The binder covers a mostly helical surface of a GNAT-family acetyltransferase from the Terrabacteria group, where acidic side chains border a patch of leucine, isoleucine and tryptophan. Every structure and outcome here is computed, and none is measured.

Target: MRMEIARLYRSRSQEAMDLVWETFLKFEAPEYSEEGILTFHDFIRNERELERLEIFGAEIDGAVVGVLAMRGNHISLFFVEEKIQKQGIGRALWNYFLAQSRTEQITVNASPYAVPVYEKLGFQAVDDEQLTDGIRYTPMTLNR

Starting minibinder, 93 residues: MFEFILYIFKNSKFIYKILVIIYRRLREEEDSEGSSSSRERRRLLRILDRLLDRYERARRNGGDDEDAYVIYYVLKRIAKRLGVIFKIELLIQ

Modelled complex:
């Protein structure tokens, strides 16, 4: 089983968003309001928003199994397929991005499910959990 | 499961039937002011309006499979919240 990590071409953005959506439905959607689910779906289907993202993909056998999408130094999307999560794919995506980046501060708006995951990566909450447009999140930062 | 969602989307009577059932349930109980139940009903009515608008646009554009999936997912979730039970076989006639 061979894993490859690279920045994905724009032509593959929808393939990446399909993984994001499938993973979101399983792990995140139960904590979202109906408005939040529709808002999230609108975001990942919005070509203008996707054009602002730098998308990194982890692939196994040519299939995208993990996605890290950055808007500058802000994590916009970070999703890894469940059945391979213990294989370090999230860490590998993260380290690949860090090798490219020179910034000292990285931010994320973490879903309730994801807060412990970002804490293990060294992020710290900078405010209480928020609710905006039907989406629950905790603003977090990493200072490197 | 994905092919079943596509069948549902192409059968416009099914989506409209679900929408009508939920709309009627919510509108018949909308006469209370200031209660959390009343605010929740109004919120759900607005969501149904968004779903209907999505559905009509998707039908005009030749049917987007992703829109069909999200519309059905949200409708099913609302029905569950309201205790509304529907049998798919009875709706697809």
């Amino acid at each position: 089983m061979r894993m490859e990590i690279a920045r994905l071409y724009r032509s593959r953005s929808q393939e990446a968003m399909d993984l994001v959506w499938e993973t979101f439905l399983k792990f995140e959607a139960p904590e979202y309001s109906e408005e939040g689910i529709l808002t999230f779906h609108d975001f990942i289907r919005n070509e203008r928003e996707l054009e602002r993202l730098e998308i990194f993909g982890a692939e196994i056998d040519g299939a995208v199994v993990g996605v890290l999408a950055m808007r500058g130094n802000h994590i916009s999307l970070f999703f890894v397929e469940e059945k391979i999560q213990k294989q370090g794919i999230g860490r590998a995506l993260w380290n690949y991005f860090l090798a490219q980046s020179r910034t000292e501060q990285i931010t994320v708006n973490a879903s309730p499910y994801a807060v412990p995951v970002y804490e293990k990566l060294g992020f710290q909450a900078v405010d209480d959990e928020q609710l905006t447009d039907g989406i629950r999140y905790t603003p977090m930062t990493l200072n490197r | 499961m994905f092919e079943f969602i596509l069948y549902i989307f192409k059968n416009s009577k099914f989506i409209y039937k679900i929408l009508v059932i939920i709309y009627r349930r919510l509108r018949e109980e909308e006469d209370s002011e200031g209660s959390s139940s009343s605010r929740e009903r109004r919120r759900l009515l607005r969501i149904l309006d968004r779903l209907l608008d999505r559905y009509e646009r998707a039908r005009r554009n030749g049917g987007d499979d992703e829109d069909a999936y999200v519309i059905y997912y949200v409708l099913k979730r609302i029905a569950k919240r309201l205790g509304v039970i529907f049998k798919i076989e009875l709706l697809i006639q």

The binder's helix 3 lies against the target's Glu34, Glu35, Leu38 and Asp42, while helix 4 stretches from the target's Trp21 and His41 to the loop around its Tyr32. All substitutions are in the binder, and each mutant is made from, and compared with, the best design so far.

Is predicted binding diminished by changing leucine 51 to methionine and arginine 77 to leucine? Yes, greatly, and the mutant cannot be placed reliably. Leu51, on helix 3, originally rests against the target's Leu38. Arg77, on helix 4, hydrogen-bonds to the backbone of the target's Ala29 and Tyr32, pairs with its Glu34 and touches its Ile37. Leucine cannot make those polar contacts, which may explain the loss.

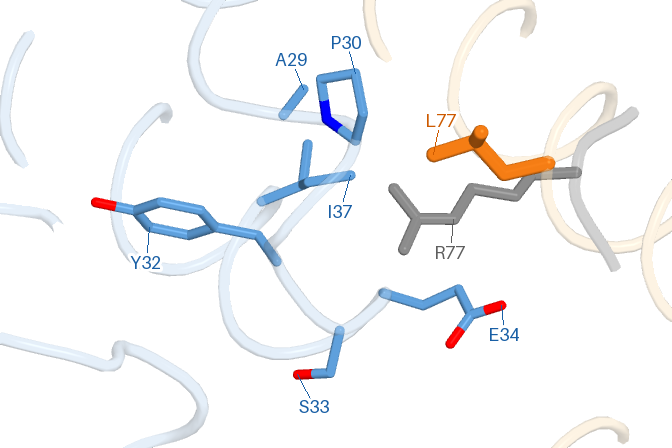
Arginine 77 to leucine near the target's Tyr32 and Glu34, with the old side chain gray, the new one orange and target residues blue. In every panel, a dashed line is a polar contact in that particular model; the description keeps to bonds found in a majority of the models.

How would you describe the impact of arginine 24 to aspartate with isoleucine 47 to valine? Positive, the prediction says, and both are carried forward. Position 24, on helix 2, has no lasting target contact either way. On helix 3, Val47 meets the target's Glu34 and Glu35 just as isoleucine does, so the contacts leave the gain unexplained.

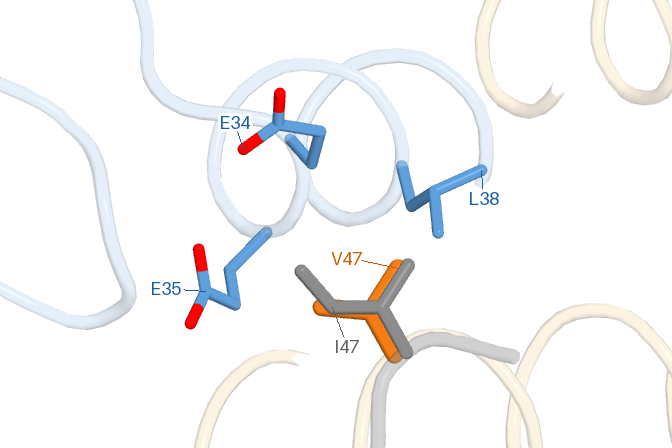
Isoleucine 47 to valine beside the target's Glu34, Glu35 and Leu38.

Are arginine 50 to tryptophan and arginine 77 to glutamine a gain-of-affinity pair? No, predicted affinity drops sharply, with no dependable pose. Arg50, on helix 3, hydrogen-bonds to the target's Thr39 and Glu35 backbone and forms a salt bridge with its Asp42. Removing two positive charges facing this acidic surface may be too costly.

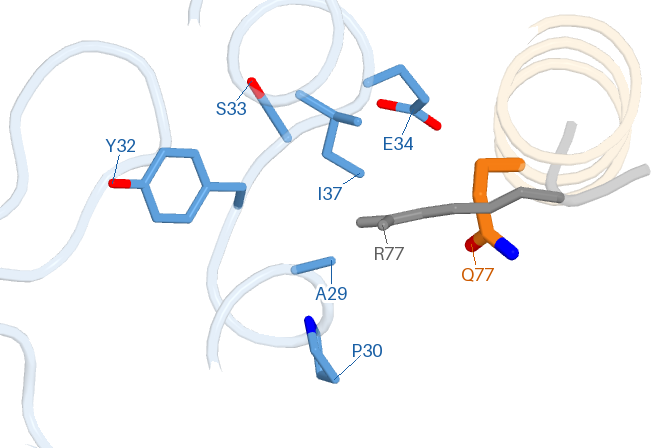
Arginine 77 to glutamine near the target's Ala29, Tyr32 and Glu34.

Do arginine 50 to lysine and tyrosine 69 to phenylalanine make a weaker binder? Not weaker; it is predicted to be stronger, in fact, and both are kept. Lys50 only grazes the target's Glu35, and two neighbours lose contacts with its His41. However, Phe69 on helix 4 adds the target's Trp21 to an existing contact with its Leu25, and this hydrophobic packing may outweigh the losses.

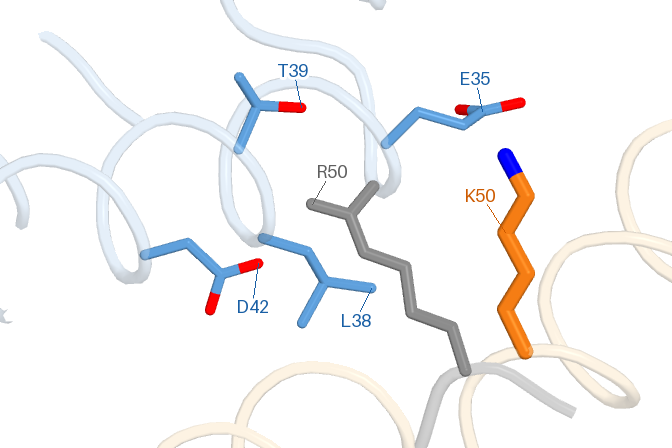
Arginine 50 to lysine beside the target's Glu35, Thr39 and Asp42.

How does glutamate 66 to leucine with isoleucine 78 to arginine compare with the best design so far? Its predicted affinity falls far short, and its placement is uncertain. Both changes are on helix 4, removing Glu66's hydrogen bond to the target's His41 and Ile78's packing against the target's Glu34. Either could be responsible.

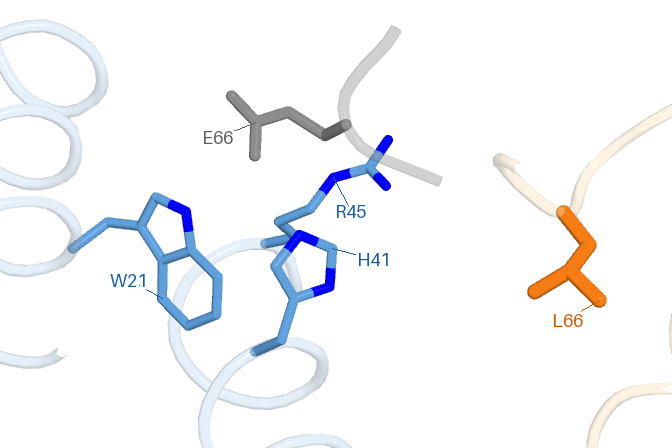
Glutamate 66 to leucine, laid onto the earlier pose, with the target's Trp21, His41 and Arg45.

Is binding diminished by arginine 43 to methionine with glutamate 66 to methionine? Yes, in the prediction. Position 43, on helix 3, gives up salt bridges to the target's Glu34 and Glu35, although Lys50 picks up the latter. Met66 lies against the target's Trp21, His41 and Arg45, but such packing may not replace glutamate's hydrogen bond.

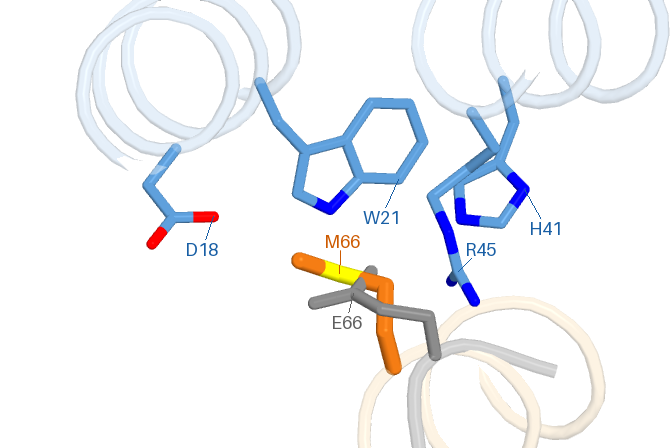
Glutamate 66 to methionine among the target's Trp21, His41 and Arg45.

What is the impact of tyrosine 73 to phenylalanine with arginine 81 to histidine? Strongly negative, as modelled. On helix 4, ring 73 keeps the target's Leu25 but loses its Ile37. Histidine, shorter and mostly neutral, fails to maintain Arg81's salt bridge to the target's Glu34.

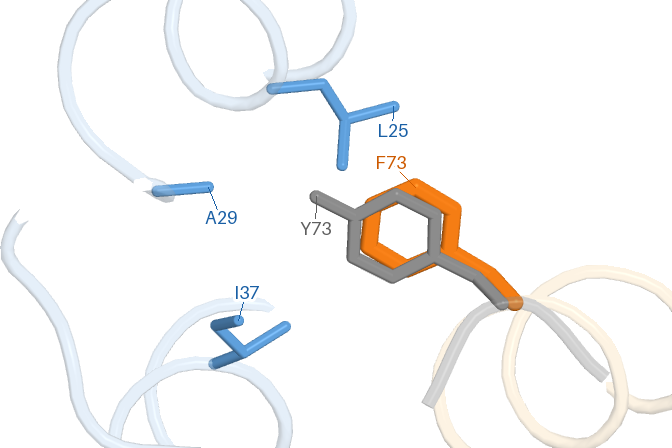
Tyrosine 73 to phenylalanine beside the target's Leu25, Ala29 and Ile37.

Do arginine 43 to glutamine and leucine 51 to alanine gain affinity? No, they reduce predicted affinity. Gln43 lets go of the target's Glu34 and Glu35, and little Ala51 hardly reaches its Leu38. New polar contacts from the binder's Lys50 and Arg54 apparently do not compensate.

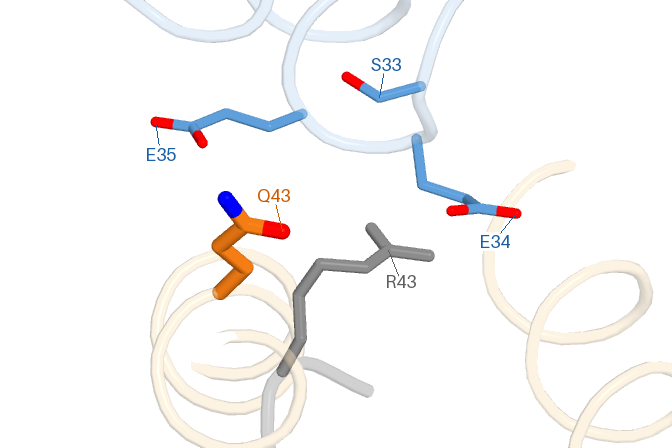
Arginine 43 to glutamine near the target's Ser33, Glu34 and Glu35.

Might leucine 51 to arginine with arginine 77 to methionine make a weaker binder? Yes, a much weaker one is predicted, with no settled pose. One change puts a charge against the target's hydrophobic Leu38, and the other removes hydrogen-bond donors facing its backbone. Both are plausible causes.

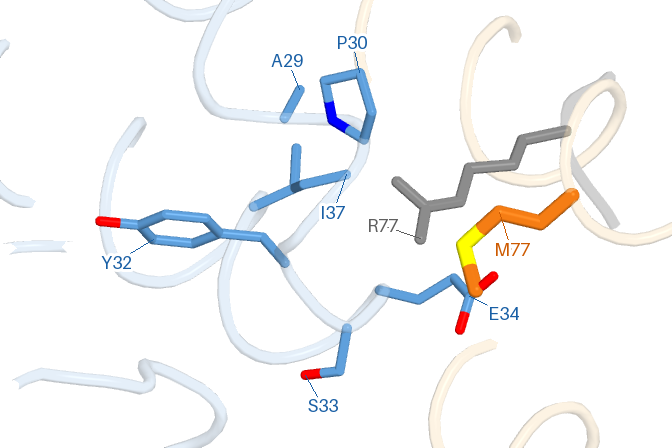
Arginine 77 to methionine, laid onto the earlier pose, near the target's Tyr32 and Glu34.

How does leucine 51 to phenylalanine with arginine 77 to glutamate measure up? It falls far below the best design so far in computed affinity, and no convincing complex emerges. Glutamate probably repels the target's Glu34, which arginine attracts, while phenylalanine may fit poorly against its Leu38.

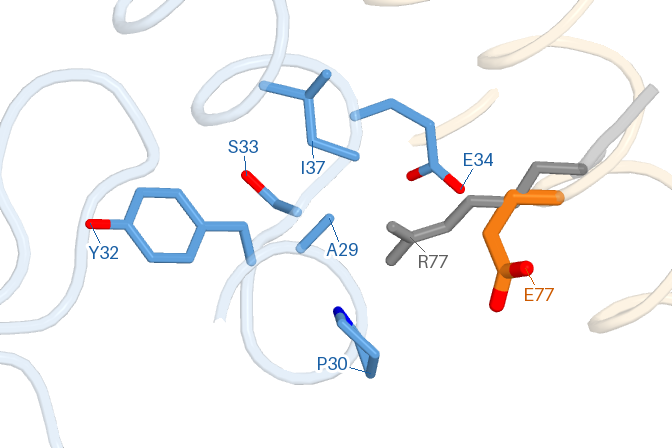
Arginine 77 to glutamate, laid onto the earlier pose, near the target's Glu34 and Ile37.

Is binding diminished by glycine 63 to aspartate with arginine 77 to lysine? No, it is predicted to be about the same, and the pair is not adopted. Loop position 63 makes no stable contact before or after. Lys77 hydrogen-bonds to the backbone of the target's Pro30 and Tyr32 and leans on its Glu34 and Ile37, suggesting that another positively charged donor can stand in for arginine.

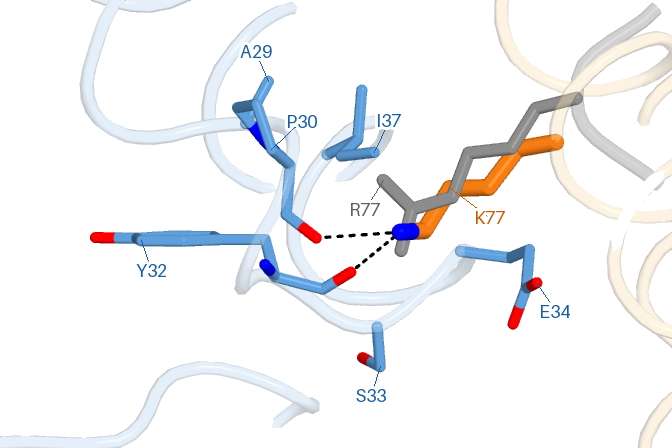
Arginine 77 to lysine beside the target's Pro30, Tyr32 and Glu34.

How would you describe the effect of valine 47 to lysine with aspartate 67 to tyrosine? Very negative, by prediction, with no trustworthy pose. Tyrosine cannot keep Asp67's salt bridge from helix 4 to the target's Arg45. Lysine complements the target's Glu34 and Glu35 in charge, but may be too long for valine's place.

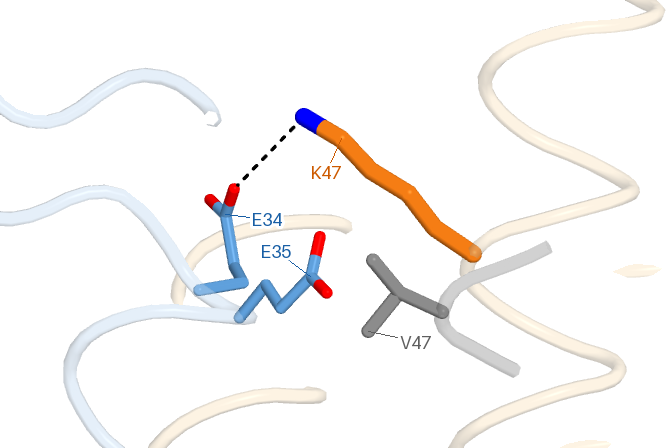
Valine 47 to lysine beside the target's Glu34 and Glu35.

Is arginine 43 to glutamine with aspartate 64 to tyrosine a gain-of-affinity combination? No, it lowers expected affinity. Position 43 loses its salt bridges to the target's Glu34 and Glu35, and loop position 64 loses one to the target's Arg45. Neither neutral replacement finds a lasting contact.

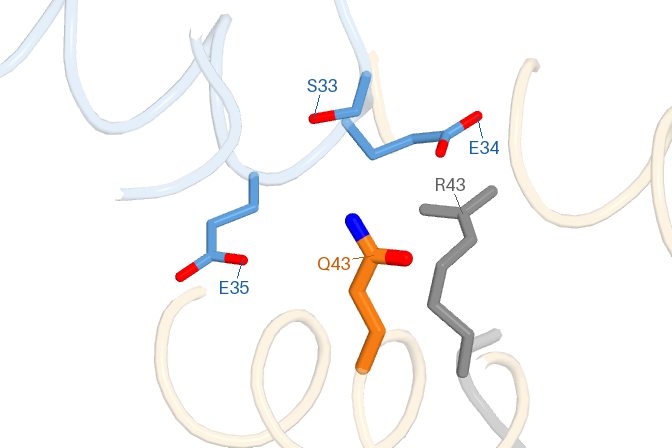
Arginine 43 to glutamine with the target's Glu34 and Glu35.

Would arginine 54 to lysine with valine 74 to alanine weaken the binder? Yes, severely in the model, which finds no reliable pose. Arg54, on helix 3, pairs with the target's Asp42, and both it and Val74, on helix 4, press against the target's Leu38. Shortening both may leave that leucine poorly covered.

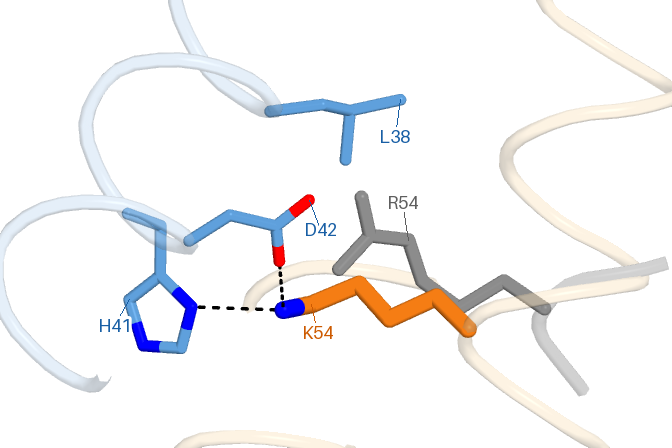
Arginine 54 to lysine near the target's Leu38, His41 and Asp42.

How does leucine 51 to valine with arginine 81 to tyrosine compare in affinity? It is predicted to fall short of the best design so far. The shorter Val51 no longer holds the target's Leu38, and uncharged Tyr81 loses the salt bridge to its Glu34.

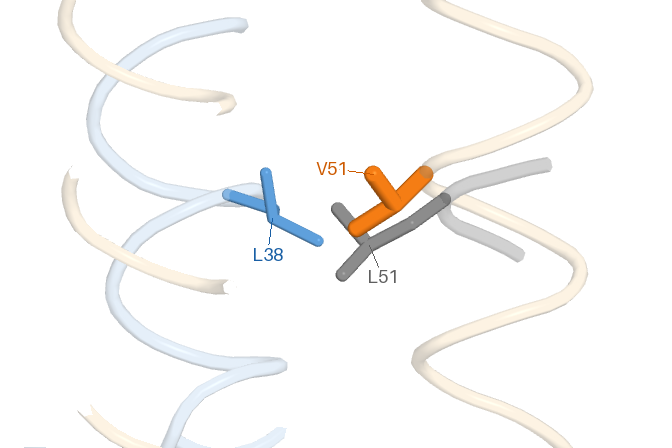
Leucine 51 to valine beside the target's Leu38.

Is binding diminished by arginine 77 to tyrosine with arginine 81 to lysine? Yes, the predicted loss is large and the pose unresolved. Both arginines pair with the target's Glu34. Lysine preserves one charge, but a rigid, neutral ring at 77 probably cannot reproduce the hydrogen bonds to the target's backbone.

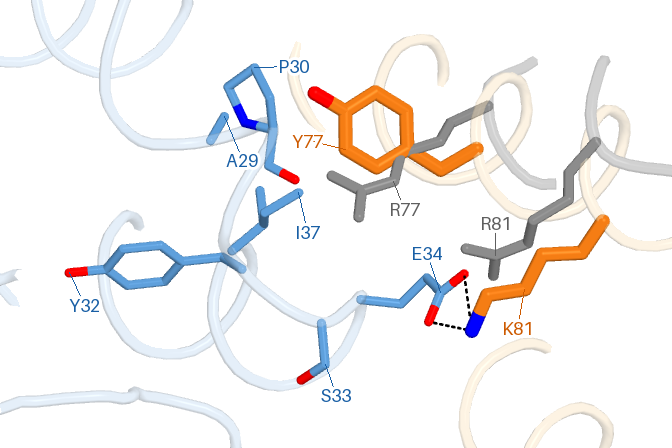
Arginine 77 to tyrosine and arginine 81 to lysine near the target's Tyr32 and Glu34.

What impact would you expect from arginine 43 to valine with arginine 77 to lysine? A positive one is predicted, and both are kept. Val43 merely brushes the target's Glu35, but the binder's Arg46 and Lys50 now form salt bridges with it. Lys77 again bonds to the backbone of the target's Pro30 and Tyr32. These contacts may outweigh others lost at the target's Arg45 and Leu25, though neither substitution can take sole credit.

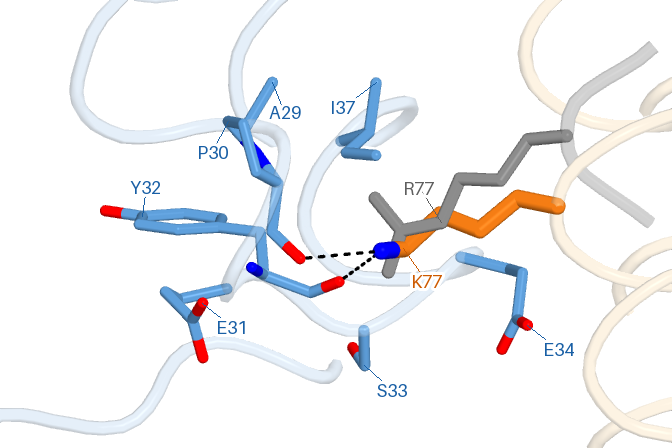
Arginine 77 to lysine among the target's Pro30, Tyr32, Glu34 and Ile37.

This mutant is the best design overall, predicted to bind far better than the start and with a confidently modelled interface. It carries Asp24, Val43, Val47, Lys50, Phe69 and Lys77.

Final sequence: MFEFILYIFKNSKFIYKILVIIYDRLREEEDSEGSSSSRERRVLLRVLDKLLDRYERARRNGGDDEDAFVIYYVLKKIAKRLGVIFKIELLIQ

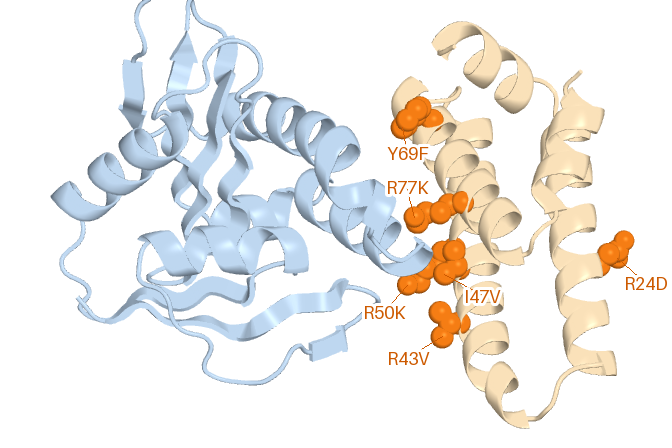
The final complex, with the target pale blue, the binder pale orange and side chains that differ from the start as orange spheres.

The predictions favor a hydrophobic centre bordered by mostly positive charge, although paired substitutions make each position's role an inference. In the centre, they favor Leu51 and Val74 against the target's Leu38, Phe69 against its Leu25, Val70 against its Trp21 and Tyr73 against its Ile37. Compact, branched side chains at binder positions 47 and 78 suit the stems of the target's Glu35 and Glu34.

Around the edge, they favor lysine or arginine at 77 for the target's backbone near Tyr32, Arg81 for its Glu34, Arg54 for its Asp42 and Glu66 for its His41. Binder position 43 can do without arginine in at least one setting, where Arg46 and Lys50 attend to the target's Glu35. The changes to avoid, going by these predictions, are neutral or acidic residues at 77, replacements for Leu51 or Arg81, long charged side chains at 47 or 78, and hydrophobic or aromatic replacements for the acidic residues facing the target's His41 and Arg45.